A binder at this site on deoxyuridine 5'-triphosphate nucleotidohydrolase from Trichodesmium erythraeum faced a mixed chemical problem: covering exposed leucines while accommodating nearby arginines and polar loops, which are costly to bury without partners. The structures and binding effects described here were all computed, and none was measured.

Target sequence: MKLKIKKLDELAIIPFYAHKGDAGLDLFSIDESTINPGESKLIHTGISIELPSGTEAQIRPRSGLALKHQITVLNTPGTIDETYRGEIGIILINHGKNSFQVTKRMKIAQMVITSVLSVKVEEVNQLSTTQRDINGFGSTGT

Starting 68-residue minibinder: QRFMTLADFSRAWLEILREMLEKLGDPPDGGEFPPSKKREVRRFEDRWMALSRRYLRSQAEKAAAEAQ

Folding the sequences together gives this model.
Amino acid sequence: MKLKIKKLDELAIIPFYAHKGDAGLDLFSIDESTINPGESKLIHTGISIELPSGTEAQIRPRSGLALKHQITVLNTPGTIDETYRGEIGIILINHGKNSFQVTKRMKIAQMVITSVLSVKVEEVNQLSTTQRDINGFGSTGT
Amino acid sequence: QRFMTLADFSRAWLEILREMLEKLGDPPDGGEFPPSKKREVRRFEDRWMALSRRYLRSQAEKAAAEAQ
Repeated sequence: MKLKIKKLDELAIIPFYAHKGDAGLDLFSIDESTINPGESKLIHTGISIELPSGTEAQIRPRSGLALKHQITVLNTPGTIDETYRGEIGIILINHGKNSFQVTKRMKIAQMVITSVLSVKVEEVNQLSTTQRDINGFGSTGT
Repeated sequence: QRFMTLADFSRAWLEILREMLEKLGDPPDGGEFPPSKKREVRRFEDRWMALSRRYLRSQAEKAAAEAQ
């Protein structure tokens, strides 16, 4: 399957997987911007995409920006629907104590393409038993 | 307090970062973890995304309550 990408700006960089087997495509800024502590800003990528049928895209933070600069992606619930054709924008937020400079062509996020399964919903009175279920229901931290 | 403030969000976000560093250590130069840690890094990224969703939902609920 192919992800179709259109450049909307001459500064745009076409997303690519940095390493074989990576789940995420790197996304790059076309903007120069300063994000002060506690501030969020929309950063443009200069691209739009056409997702393969039955897929969606998730925008995820870069661990490097989080670790070094306490910058994360605020775009959430993080999904780009199969029918979205607008420019991909990345909302960055600064949780740190220092201003952060976004530069042109900077890696600012990653994009993960995932399958979207469609299910029929059925209410039941009982669920089947598994060894995992008899060990209790685990917490998913929040 | 009913709604998550920006301060609440940032504290929770930084706590996840602290846990990540404690579990995975500092990344090599360049600030990127090696591919061998990809699965665990993904788990922390998922937690950050869930936290951001919770914050944005709280902000939307606050706006709706103030409009009434």

Target residues are labelled as such below; all others are the binder's. Initially, the binder's first helix lay against target L67, L74, I93 and H95, its second helix met target R60, P61 and L74, and the connecting loop reached target R62.

## Candidate 1

E45F/L56F was predicted to hurt binding relative to the starting design. In the second helix, E45 had hydrogen-bonded to target Q110, and L56 had rested against target L74 and T76. With two phenylalanines, the binder could not be placed reliably. Lost polarity or added bulk may have been responsible.

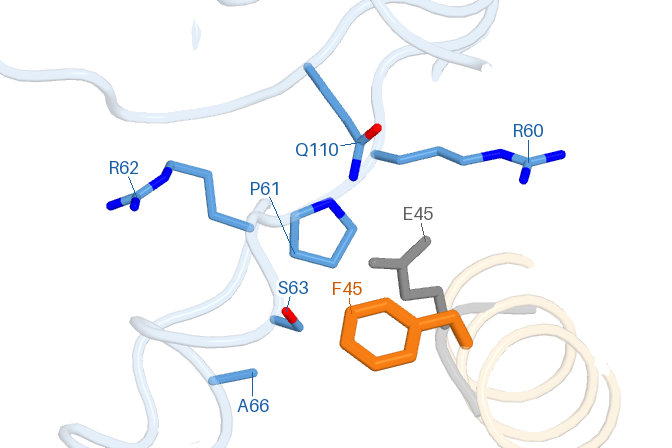
E45F near target R60, P61 and Q110, with the old side chain gray, the new one orange and target residues blue. In every panel, a dashed line is a polar contact in that particular model; the description keeps to bonds found in a majority of the models.

## Candidate 2

With E32D/R42A, binding was expected to be comparable to the start. The shorter loop acid exchanged a salt bridge with target R62 for a hydrogen bond to target S63. A42 removed a positive charge beside target R60 but also most of the packing there, so the effects may have cancelled.

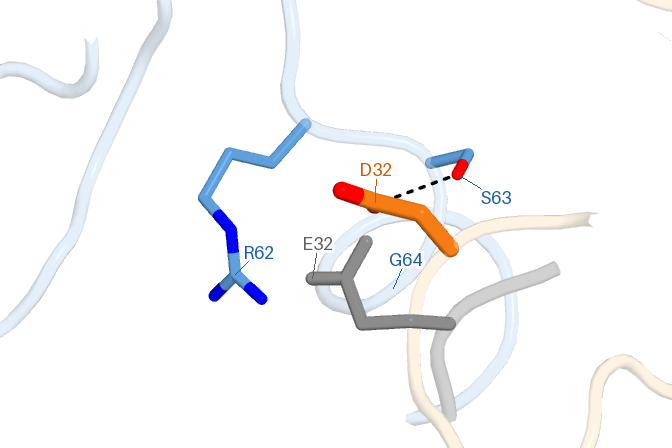
E32D beside target R62, S63 and G64.

## Candidate 3

For F33L/K38W, modelled binding was on a par with the start. L33 preserved the loop's contact with target L67, while W38 lay against target H19 and D22, the latter only grazed by lysine. The added contact brought no evident benefit, and the starting design remained the current lead.

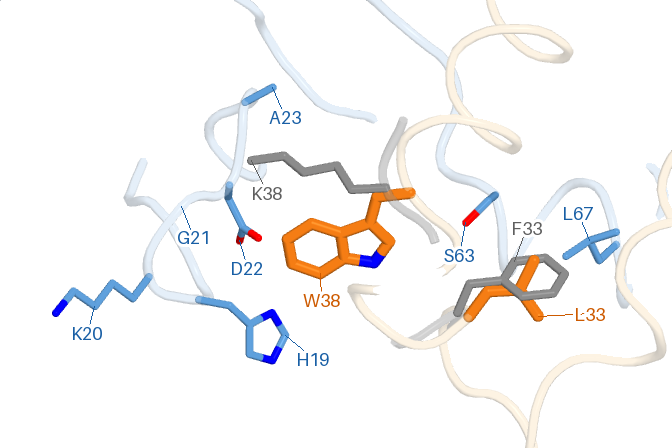
F33L and K38W with target H19, D22 and L67.

## Candidate 4

In predicted binding, R42A/E45Q was impaired. R42 had lain against target R60, and E45 against target P61 with a hydrogen bond to target Q110. No dependable arrangement emerged for the variant, leaving the cause unresolved.

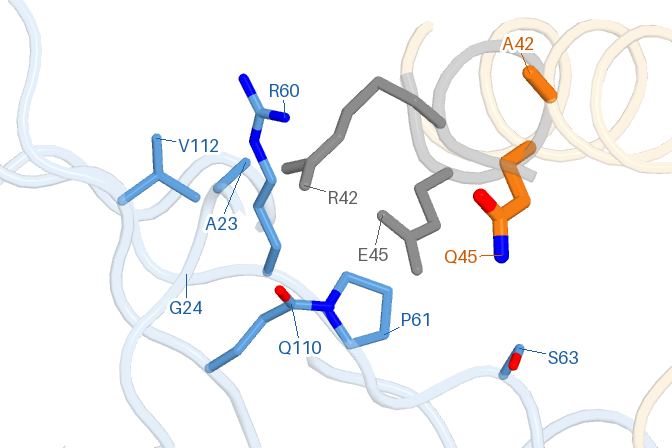
R42A and E45Q near target R60, P61 and Q110.

## Candidate 5

F9Y/R54N was predicted to help binding and became the current lead. In the first helix, Y9 kept an aromatic ring against target L74, I93 and H95. Position 54, in the second helix, made no lasting target contact before or after. The contacts did not explain the gain.

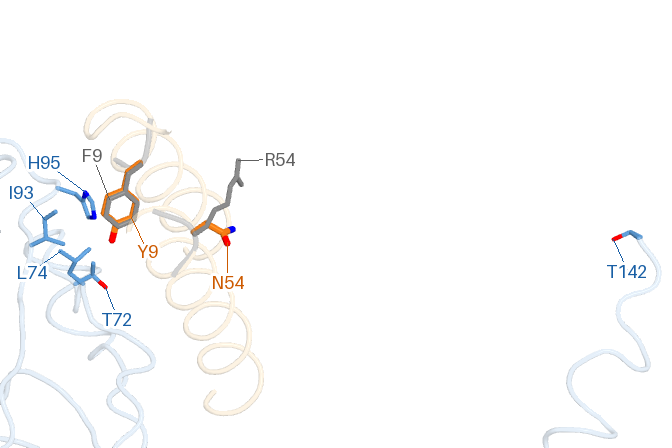
F9Y and R54N with target L74, I93, H95 and T142.

## Candidate 6

With W13T/F33P, binding was expected to be far poorer than the current lead's. W13 had spanned target A66, Q70, T72 and H95, whereas the small threonine reached only the histidine. P33 retained target L67 and added target S63, but Y9 lost target I93. Reduced first-helix packing or a loop stiffened by proline could have contributed.

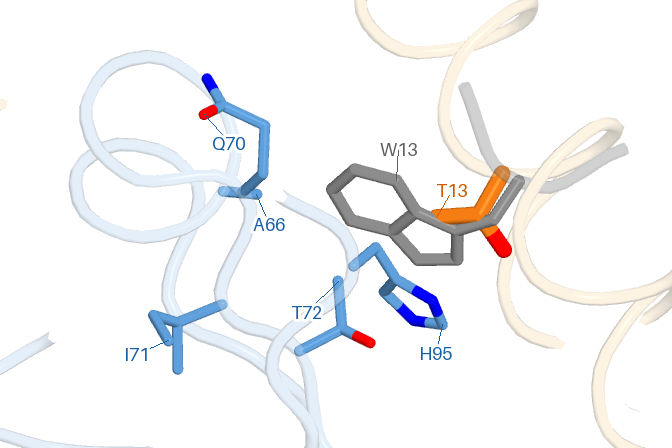
W13T among target A66, Q70, T72 and H95.

## Candidate 7

For Y9Q/E45W, the computed result was a loss of binding relative to the current lead. Q9 gave up the ring's contacts with target L74, I93 and H95. W45 spread over target R60, P61, S63 and A66, hydrogen-bonding to the serine instead of target Q110, and the binder shifted. Either the missing ring or the new bulk might have displaced it.

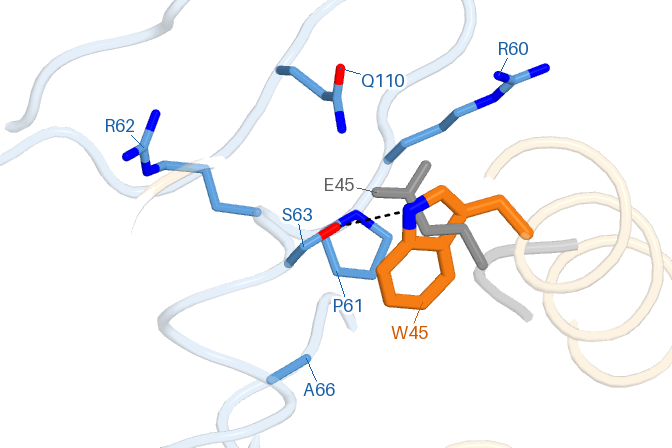
E45W with target R60, P61, S63, A66 and Q110.

## Candidate 8

In predicted binding, W13T/E45Q was improved, and both swaps entered the current lead. T13 again touched only target H95. The neutral Q45 hydrogen-bonded to target R60 and the backbone of target P61, in place of target Q110. In the loop, G31 and E32 gained hydrogen bonds to the backbones of target G64 and S63, respectively.

Each swap had earlier appeared in a poorer candidate, so the accompanying residues evidently mattered. Together they may have let the binder settle into a better polar fit.

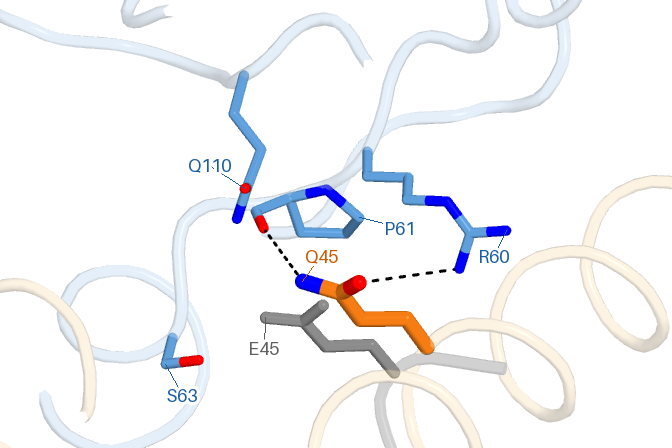
E45Q beside target R60, P61, S63 and Q110.

## Candidate 9

S10H/R53F was predicted to leave binding essentially unchanged. H10 kept serine's hydrogen bond to target H95 and also reached target G38 and I93. F53 met target N75, where arginine had lacked a steady partner. Losses elsewhere, including the bond from Q45 to target P61, may have offset these additions.

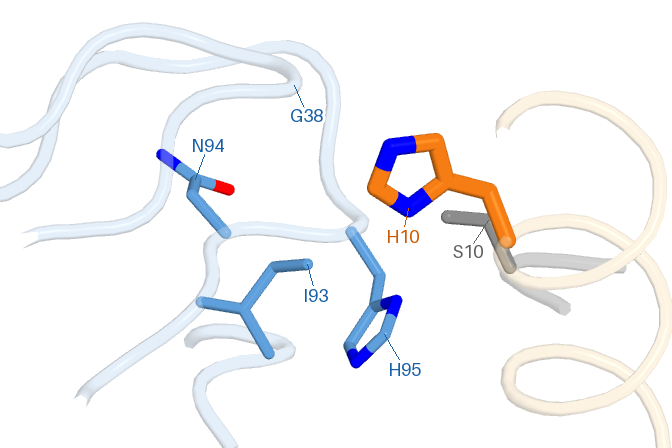
S10H near target G38, I93 and H95.

## Candidate 10

With L6Q/W48L, binding was expected to be better, and this candidate became the current lead. L6 had simply rested on target G38; Q6 hydrogen-bonded to that residue's backbone and lay against target I93. L48 surrendered most of tryptophan's contact with target P61 and A66. An amide suits exposed backbone, although reduced bulk in the second helix could also have helped.

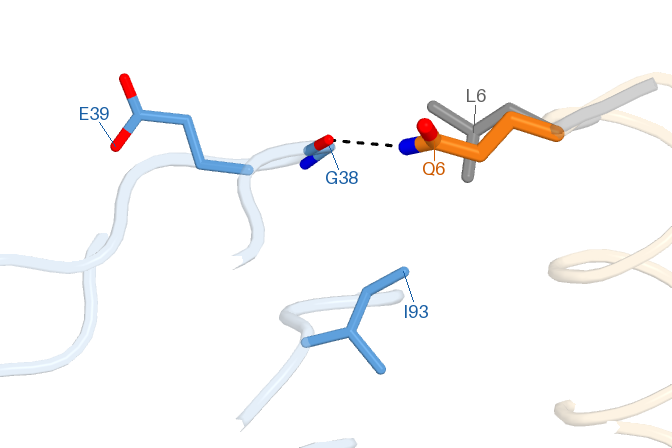
L6Q beside target G38, E39 and I93.

## Candidate 11

For S10R/E32D, modelled binding roughly matched the current lead. R10 stayed on target H95, bonding to its backbone. D32 exchanged hydrogen bonds with target S63 and Q110 for a salt bridge to target R62, but approached the acidic target D26. Attraction and repulsion may have balanced.

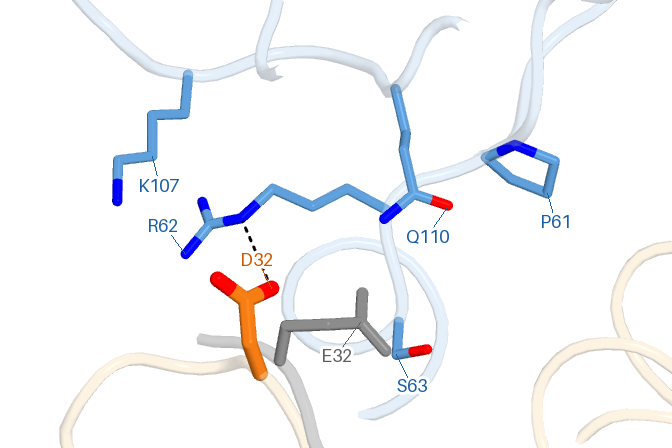
E32D with target R62, S63 and Q110.

## Candidate 12

In predicted binding, T13Y/M49N was severely impaired. T13 had touched target H95, and M49 had nestled against target R60, T76 and P77. The variant had no trustworthy placement. A short polar asparagine might poorly replace methionine's flexible nonpolar chain, and tyrosine might have crowded the first helix's contact face.

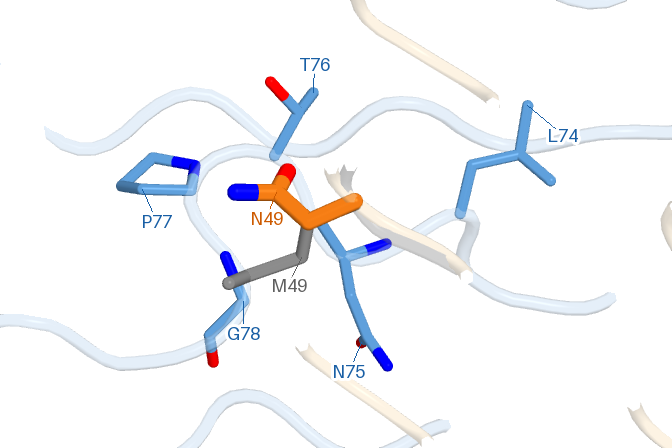
M49N near target L74, T76 and P77, with the old binder laid onto the new pose.

## Candidate 13

R2N/E32D was predicted to make little difference to binding. Neither residue at position 2 engaged the target steadily. D32 again traded its predecessor's hydrogen bonds for a salt bridge to target R62 near the like-charged target D26, suggesting that the loop could accommodate either acid.

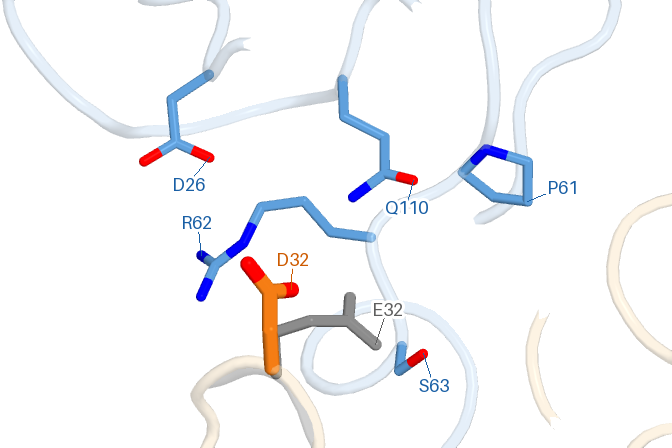
E32D among target D26, R62, S63 and Q110.

## Candidate 14

With T13W/E32K, binding was expected to be far poorer. T13 had contacted target H95, and E32 had bonded to target S63 and Q110; their replacements could not be positioned with confidence. Because the starting design had accommodated W13, charge reversal near target R62 was a plausible cause, although tryptophan may no longer have fitted the altered interface.

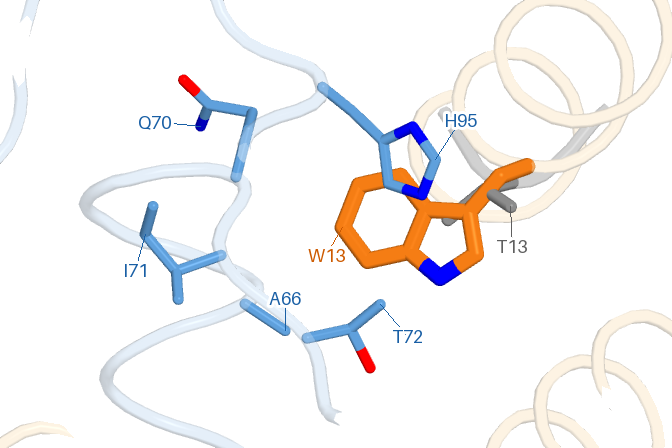
T13W near target A66, Q70, T72 and H95.

## Candidate 15

For Q6I/S52L, computed binding fell below the current lead. I6 kept contact with target I93 but lost the hydrogen bond to target G38. L52 leaned on target L74 and P77, replacing serine's bonds to the backbones of target L74 and T76. Nonpolar contact apparently did not compensate for the lost bonds or extra bulk.

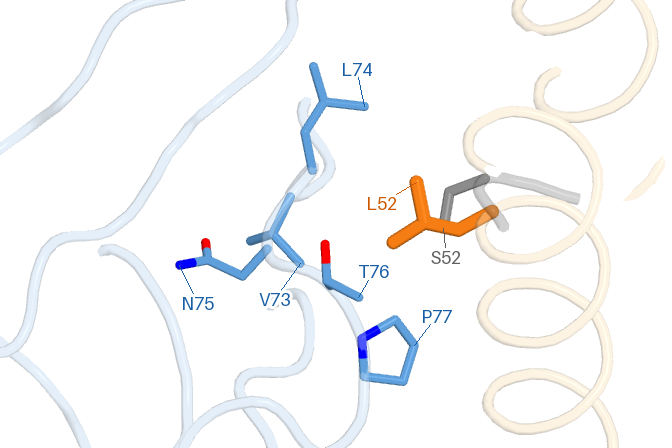
S52L beside target L74, T76 and P77.

## Candidate 16

In predicted binding, S10R/G31E was essentially unchanged. R10 again bonded to the backbone of target H95. E31 preserved glycine's backbone bond to target G64 and added salt bridges to target R62 and K107. The cost of desolvating those charges, or lost packing such as Y55 on target L74, may have absorbed any gain.

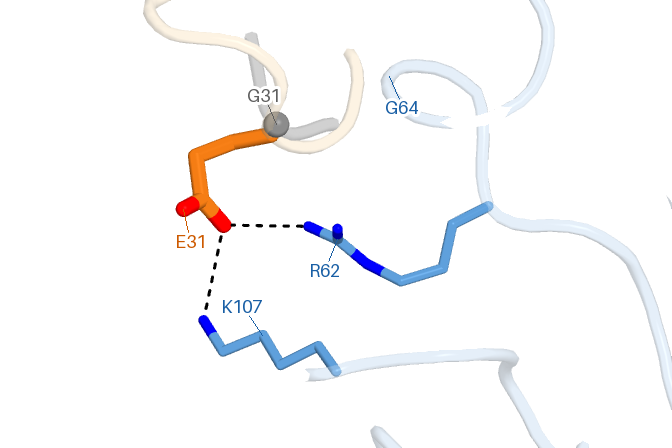
G31E with target R62, G64 and K107.

## Candidate 17

L17K/R42W was predicted to hurt binding greatly. L17 had covered target A66 and L67, and R42 had lain beside target R60. No reliable complex was obtained. Placing a charge on a nonpolar patch was a likely liability, but the bulky W42 could also have interfered.

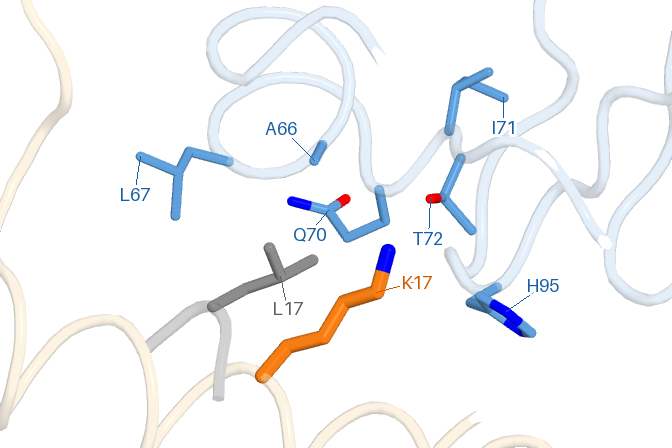
L17K near target A66, L67 and Q70.

## Candidate 18

With R43E/S52A, binding was expected to be comparable, and the current lead was retained. Position 43 had no steady partner with either charge. A52 touched target L74 without serine's bonds to the target backbone. Those bonds thus seemed dispensable, pointing to leucine's size or Q6I as the problem in candidate 15.

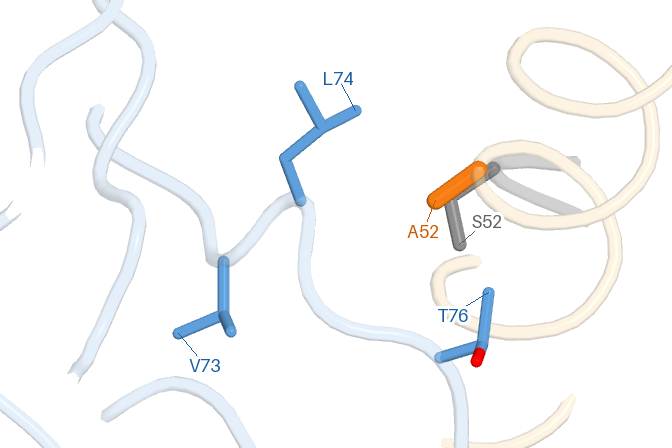
S52A beside target V73, L74 and T76.

## Final design and site preferences

Candidate 10 was the best overall. It carried L6Q/F9Y/W13T/E45Q/W48L/R54N, had a confidently modelled interface, and was predicted to bind far better than the start.

Final sequence: QRFMTQADYSRATLEILREMLEKLGDPPDGGEFPPSKKREVRRFQDRLMALSRNYLRSQAEKAAAEAQ

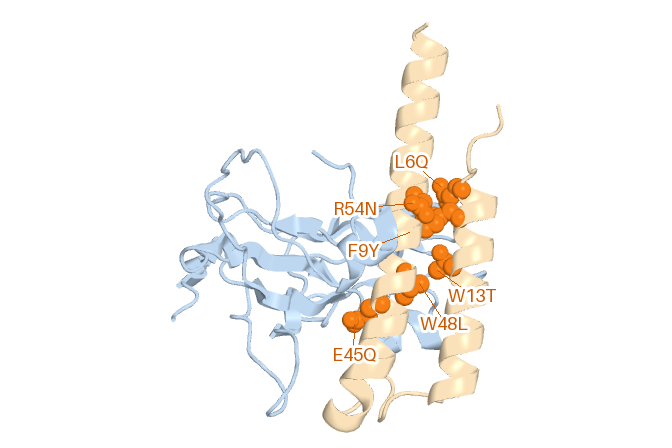
The final complex, with the target pale blue, the binder pale orange and side chains differing from the start as orange spheres.

Because swaps came in pairs, preferences at single positions remained inferences. In the first helix, the predictions favored an amide at position 6 for the backbone of target G38, an aromatic ring at 9 against target L74, I93 and H95, and a nonpolar side chain at 17 over target A66 and L67. Position 10 accepted several hydrogen-bonding partners for target H95. A small threonine at 13 was favored in combination with glutamine at 45, which bonded to target R60.

In the loop, the favored arrangement included a backbone bond from position 31 to target G64 and either acid at 32. The second helix presented D46 and M49 to target R60, leucine rather than tryptophan at 48, a small residue at 52, and Y55 and L56 to target L74.

The predictions disfavored pairs that introduced lysine at 17 or 32, proline at 33, an aromatic at 45 or asparagine at 49, as well as those that removed the ring at 9 or returned one to 13. Extra contacts alone were no guarantee of improvement; the favored designs preserved their key nonpolar contacts and flanked them with well-placed hydrogen bonds.